# Nanobody substitutions at a GCN5 interface

The target was the N-acetyltransferase GCN5 from Alteromonadaceae.

Target sequence: MLIREAQAFDIVDFNRIRNQLSDNTLPDDISISQNCYLNYLTKYGKGWVAMQNNLITGYVICSKKESSIWALFVDQAHHRQGIGSALLTQAINWLNQNGINKVYLSTGQNSQAEHFYQKQGWQKGSLLNNGQVTYSLSTL

Starting nanobody: EVQLVESGGGLVQAGGSLGLSCSASGLFSGIVSMGWYRQAPGKQREFVARIYDDGSTKYADTVKGRFTISRDNAKNTVYLQMNSLKPEDTAVYYCSSSTPTGGSYWGQGTLVTVSS

Backbone model:
Amino acid sequence: MLIREAQAFDIVDFNRIRNQLSDNTLPDDISISQNCYLNYLTKYGKGWVAMQNNLITGYVICSKKESSIWALFVDQAHHRQGIGSALLTQAINWLNQNGINKVYLSTGQNSQAEHFYQKQGWQKGSLLNNGQVTYSLSTL
Amino acid sequence: EVQLVESGGGLVQAGGSLGLSCSASGLFSGIVSMGWYRQAPGKQREFVARIYDDGSTKYADTVKGRFTISRDNAKNTVYLQMNSLKPEDTAVYYCSSSTPTGGSYWGQGTLVTVSS
């Protein structure tokens, strides 16, 4: 498994991976523009991709603007291979290097992702009115 | 916690104008779009307008040319300027915001009443 910085040409694979975890068409309210991705890959944060056999198997995008993990997705066929943990470590390290020592995210209540973050030591926070739960991680 | 707070609702005569605003606070991940929905008594909630982070917009056919959505990214605030108001625009107007993971946050709503 190779991890590298995300580039603009990776955005097509971000959409592919998100579509495999939902239906083939994203609703208008969760559609993410190329410019939105570019802003979060450059001026708001940074991103990384995991690669196996020249295929992108997962990605993470974090935000120093919001002190958060903005997106973390792993290709469904490659789950439980430590890809999510490795990507998360990259994002957290970069945020720490930028002076951010408490990192936030939200994820669906009772989801597999919630279990993943709990095993990674994230602290459960509030239930939101959209069915997501907040999590935080303090890094010393 | 994440909260959306609408303001600017009220009573206005037909043909008049009204501006709504919605502020988001307590964010943990970036908002990819913000929008307005409305619900008249006894009807389903319906889409009104949405603005994306790149400034692009979408409108329901029933409000095109009369309503304008705009956003102040520095304040995480979205605005809805409503012109040429009609009695059928009477509804509770709800603000929403959307995240990359598909969740949407909702406000409690602000009432707009348009009298003839």

All structures and outcomes here were predicted by computation, and none was checked by measurement.

## The CDR1 and CDR3 loops

The first design was S29L/P100V (numbering is sequential along each chain). In the binder's CDR1, S29 only grazed target E66, W70 and S106. In CDR3, P100 rested on target W70 and hydrogen-bonded through its backbone to R18. The pair ranked better than the start and became the running best. L29 lay against target Y104 and L105, while V100 kept proline's contacts and added target I32 and F73. Broader nonpolar contact probably outweighed a lost bond between binder W106 and target N129, though neither substitution was tested alone.

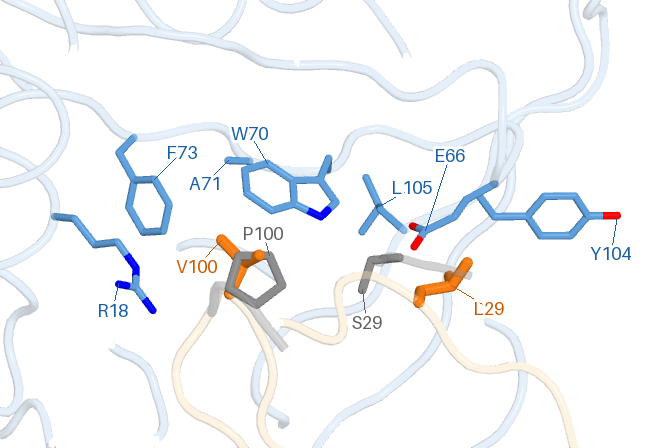
S29L/P100V near target R18, W70, F73, Y104 and L105, with old side chains gray, new ones orange and target residues blue. Only one of the repeated predictions is pictured each time, with dashes for its possible hydrogen bonds; the discussion ignores those that don't recur across predictions.

Next came S98L/G103Q, both in CDR3. S98 had hydrogen-bonded to target D29, and G103 had brushed target N130 and Q132. This design ranked far worse than the running best and gave no reliable pose. Leucine cannot replace serine's hydroxyl as a partner for aspartate, and glutamine may not have fitted where glycine did.

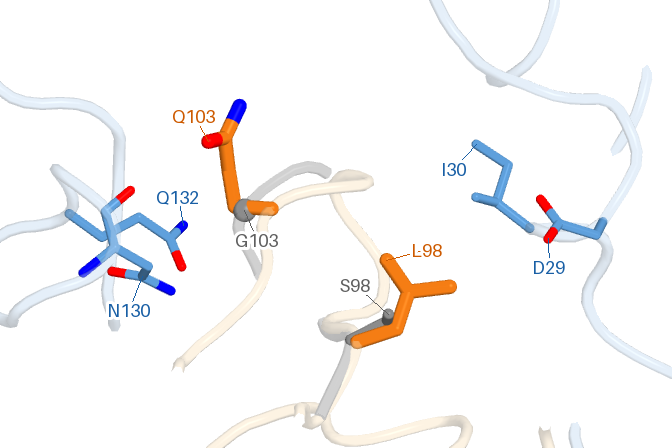
S98L/G103Q beside target D29, I30, N130 and Q132.

L29H/S104H replaced the leucine lying on target Y104 and L105, along with a CDR3 serine lightly touching target D29 and N130. It ranked worse. H29 kept only L105 of those two partners, H104 met target I30, and binder S33 and S98 lost their hydrogen bonds to target D29. Reduced packing or the lost bonds could explain the drop.

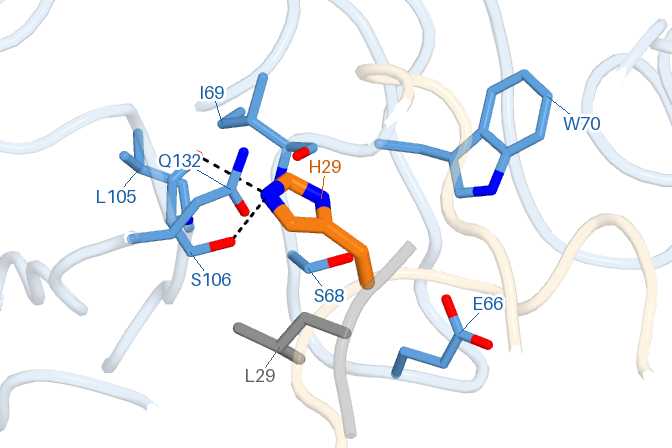
L29H among target E66, W70, L105 and S106.

## CDR2 and its surroundings

In V32M/D54S, the CDR1 valine had sat against target I30 and I32, and the CDR2 aspartate had hydrogen-bonded to target S33. The result ranked far worse, and the complex could not be modelled with confidence. Methionine may have been too long for the space, or serine too short to keep the bond.

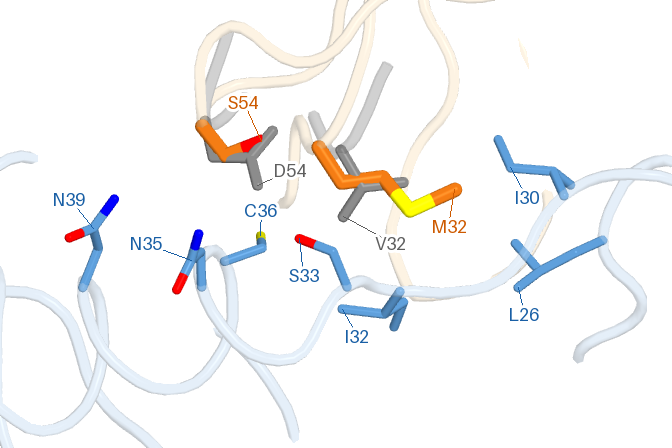
V32M/D54S with target I30, I32, S33 and C36.

Y52F/D54T altered the same aspartate and a CDR2 tyrosine then in faint contact with target D28 and S31. It too ranked far worse, with no dependable pose. Both designs removed D54, which suggested that its carboxylate mattered, although the loss of tyrosine's hydroxyl could also have contributed here.

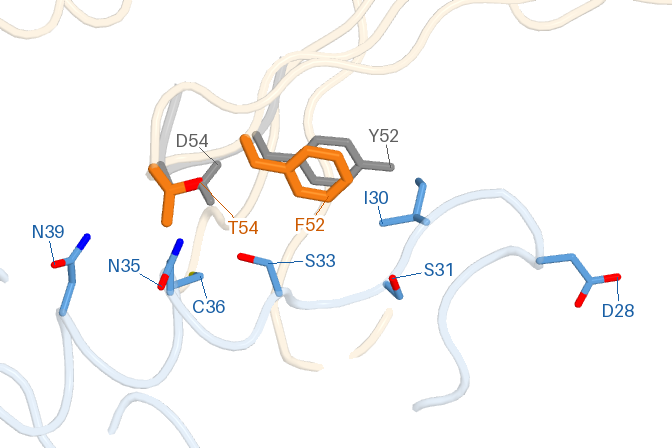
Y52F/D54T near target D28, S31, S33 and C36.

## CDR3 near target L128 and F73

Y105H changed a single CDR3 residue, a tyrosine leaning on target L128 and N130. Histidine ranked worse. Its contacts could not be assigned reliably, but a smaller, more polar ring would plausibly cover the target's leucine less well.

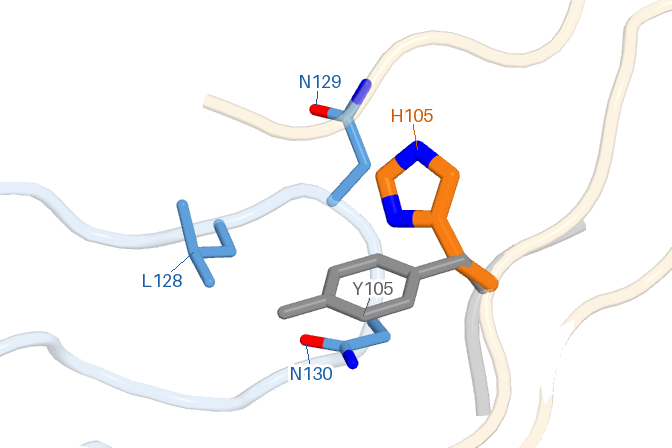
Y105H beside target L128, N129 and N130.

T101Y exchanged a CDR3 threonine that had hydrogen-bonded to target Q132. The design ranked better, and Y101 joined L29 and V100 in the running best. The tyrosine hydrogen-bonded to the backbone of target L72 and packed against F73. Its advantage probably came from offering both a ring for packing and a hydroxyl with enough reach for the backbone.

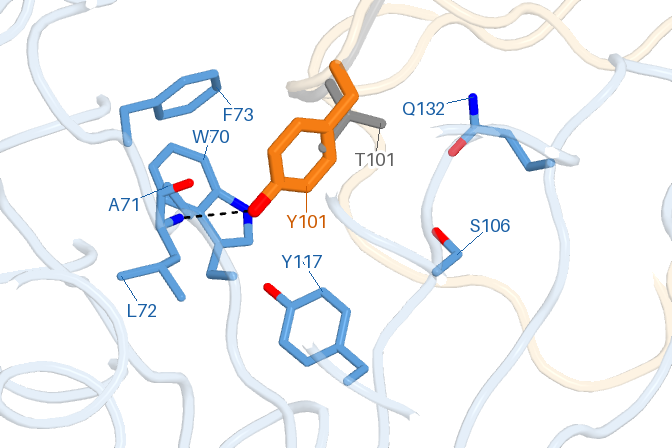
T101Y among target W70, L72, F73 and Q132.

I31R/Y101R put arginines in place of that tyrosine and of a CDR1 isoleucine that skimmed target E66. The combination ranked worse. R31 made only marginal contact, whereas R101 hydrogen-bonded to target Y117, Q132 and the backbones of I69 and S106. Those bonds apparently did not repay the lost packing on target F73, the possible cost of burying a charge, or the backbone bonds lost at target D28 and D29.

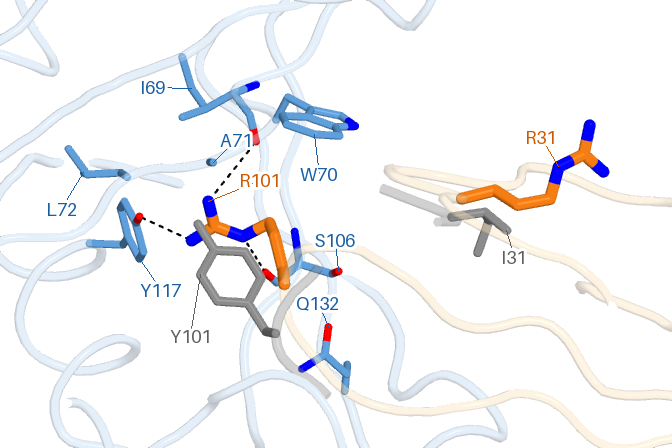
I31R/Y101R with target I69, S106, Y117 and Q132.

## The loops around target W70

D54W/V100K replaced the aspartate bonded to target S33 and the valine nestled among target I32, W70 and F73. It ranked far worse, leaving no trustworthy structure to inspect. A charged lysine would suit that nonpolar patch poorly, and tryptophan would put bulk where a small hydrogen-bond acceptor had been, so either could have been responsible.

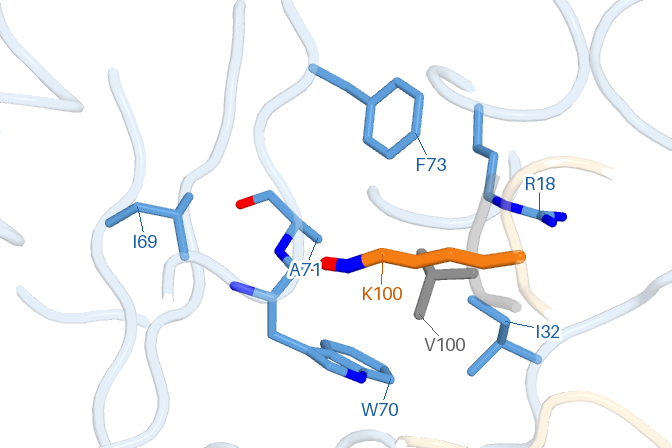
V100K near target R18, I32, W70 and F73.

L29H/G30V changed neighbours in CDR1. L29 had touched target Y104 and L105, and the backbone of G30 had bonded to target E66. Against the running best, this ranked far worse, and its placement was uncertain. Histidine may have weakened the packing, while valine may have prevented a backbone shape open to glycine.

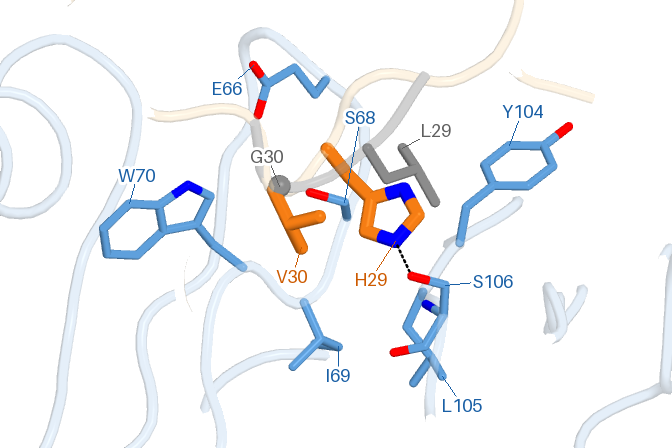
L29H/G30V beside target E66, S68, Y104 and L105.

V100P/S104T restored proline where valine had contacted target I32, W70 and F73, and added a methyl group to the serine near target D29 and N130. The design ranked far worse. T104 gained a hydrogen bond to target D29, but P100 no longer packed against target I32 or F73, and binder G30 lost its bond to target E66. The shrunken nonpolar contact made proline the likelier cause.

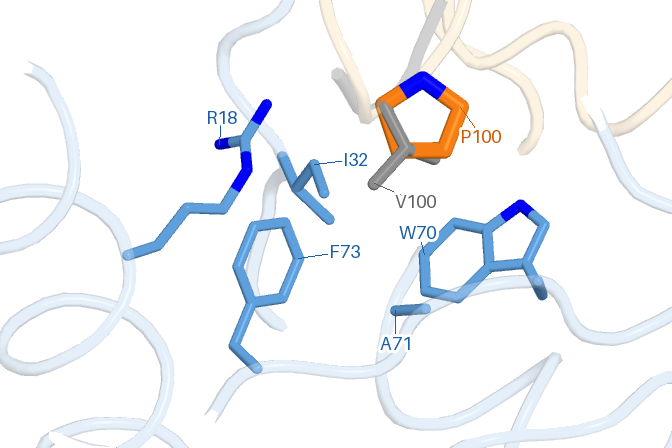
V100P with target R18, I32, W70 and F73.

S98L/Y101W replaced the serine bonded to target D29 and the tyrosine that engaged target L72 and F73. Together these ranked far worse. L98 settled against target L26 and I30, and W101 against target F73 and S106, but neither kept its predecessor's hydrogen bond. Binder S33 and R50 also let go of target D29. The added nonpolar contact seemed a poor trade for these specific interactions.

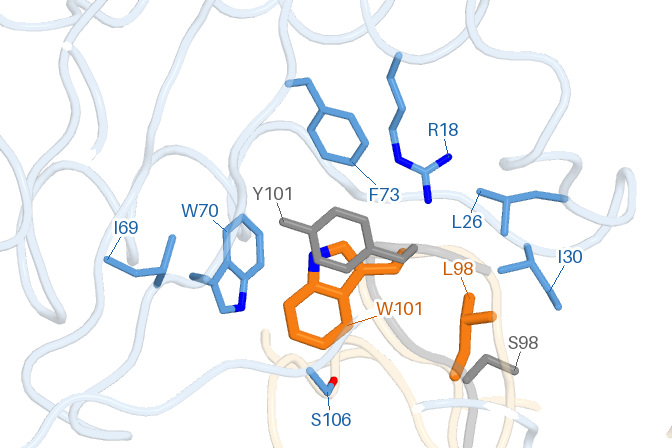
S98L/Y101W among target L26, I30, F73 and S106.

## The edge along target D29 and N130

S104I changed only the CDR3 serine that grazed target D29 and N130. It ranked worse. Isoleucine made similarly faint contacts and also brushed target I30, so the contacts did not explain the result.

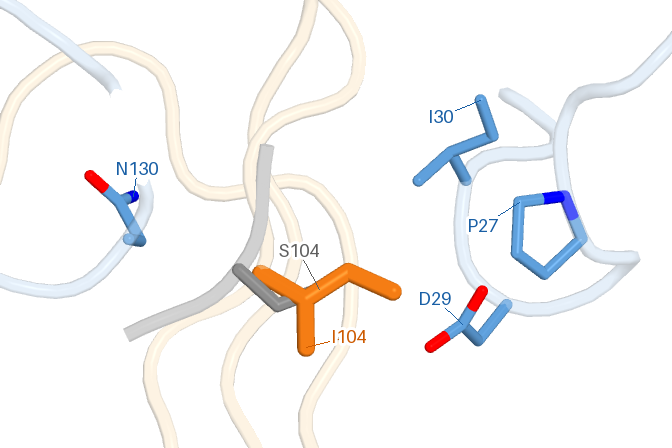
S104I near target P27, D29, I30 and N130.

In V32D/Y105W, the valine had packed against target I30 and I32, and the tyrosine against target L128 and N130. This pair ranked far worse and yielded no convincing pose. A carboxylate facing isoleucines, close to the target's acidic D28 and D29, was a plausible cause, though the effect of tryptophan could not be separated.

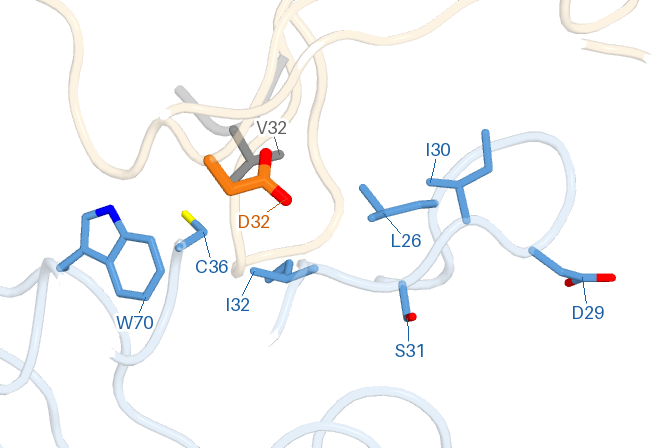
V32D beside target D29, I30, I32 and W70.

Y105I swapped the ring lying on target L128 and N130 for a branched aliphatic side chain. The substitution ranked worse. Isoleucine still touched target N130 but lost L128, suggesting that it lacked the ring's reach.

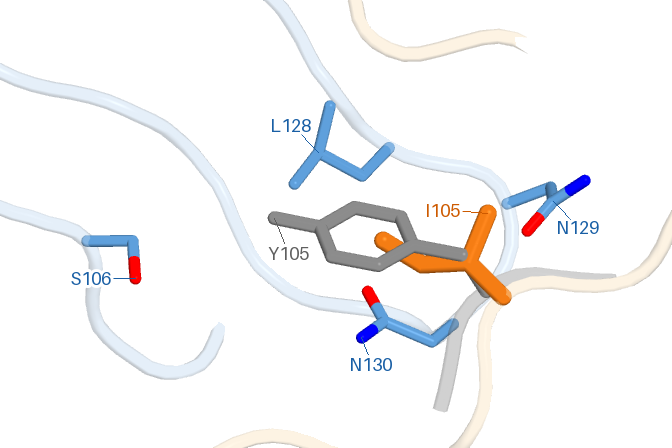
Y105I with target L128, N129 and N130.

S104T/Y105F enlarged the serine near target D29 and N130 and removed the hydroxyl from the tyrosine on target L128 and N130. This design ranked better, and both substitutions entered the running best. T104 remained barely in contact, while F105 spread across target L128, N129 and N130. The extended packing pointed to phenylalanine, but a contribution from threonine could not be excluded.

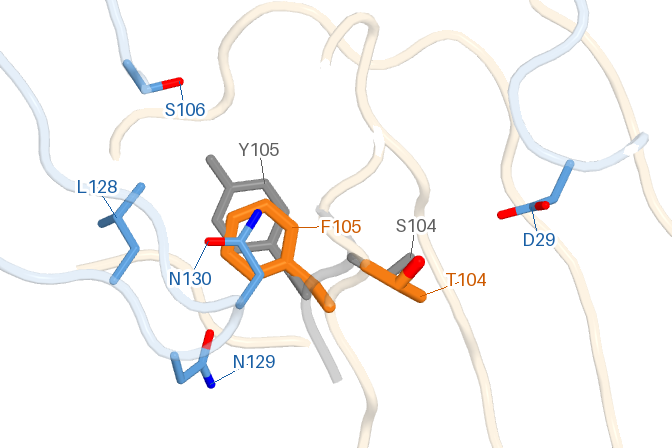
S104T/Y105F near target D29, L128, N129 and N130.

S33A/T99N replaced a CDR1 serine bonded to the backbone of target D29 and a CDR3 threonine in loose contact with target R18, I30, N130 and Q132. It ranked worse. A33 had no stable contact, N99 scarcely reached the target, and binder V32 lost its packing on target I30. Binder R50 formed a salt bridge with target D29 and binder Y52 bonded to that residue's backbone, but these gains apparently did not offset the losses.

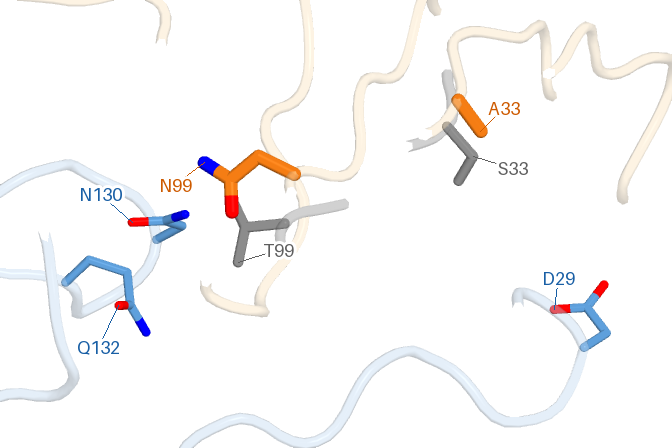
S33A/T99N beside target D29, N130 and Q132.

## The whole interface

The best design overall carried S29L/P100V/T101Y/S104T/Y105F. It ranked far better than the start, and its interface was predicted with moderate confidence.

Final sequence: EVQLVESGGGLVQAGGSLGLSCSASGLFLGIVSMGWYRQAPGKQREFVARIYDDGSTKYADTVKGRFTISRDNAKNTVYLQMNSLKPEDTAVYYCSSSTVYGGTFWGQGTLVTVSS

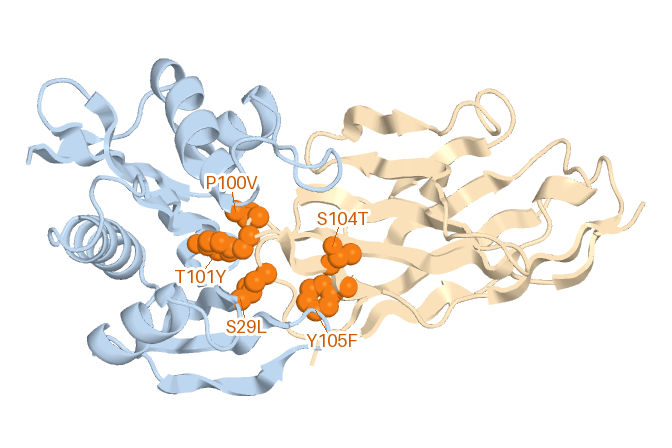
The final complex, with the target pale blue, the binder pale orange and side chains that differ from the start as orange spheres.

The predictions favored nonpolar side chains on the target's nonpolar patches: binder L29 on target Y104 and L105, binder V32 on target I30 and I32, and binder V100 on target I32, W70 and F73. Tyrosine at binder position 101, combining ring packing with a bond to the target's backbone, was the only gain traced to a single substitution. At binder position 105, a six-membered aromatic ring fared best, with small, polar serine or threonine next door at 104.

They also favored keeping the polar network: binder S33 and S98 with target D29, binder D54 with target S33, and the backbone of binder G30 with target E66. Binder R50, Y52 and K58 surrounded target D28, though R50 and K58 were never varied.

Designs ranked worse when they put charge at binder positions 32, 100 or 101, returned proline to 100, or gave up those hydrogen bonds for added bulk. These warnings came from paired substitutions, so blame at any one position remained uncertain. Overall, the predictions favored extending nonpolar contact while leaving the polar network around target D29 and S33 intact.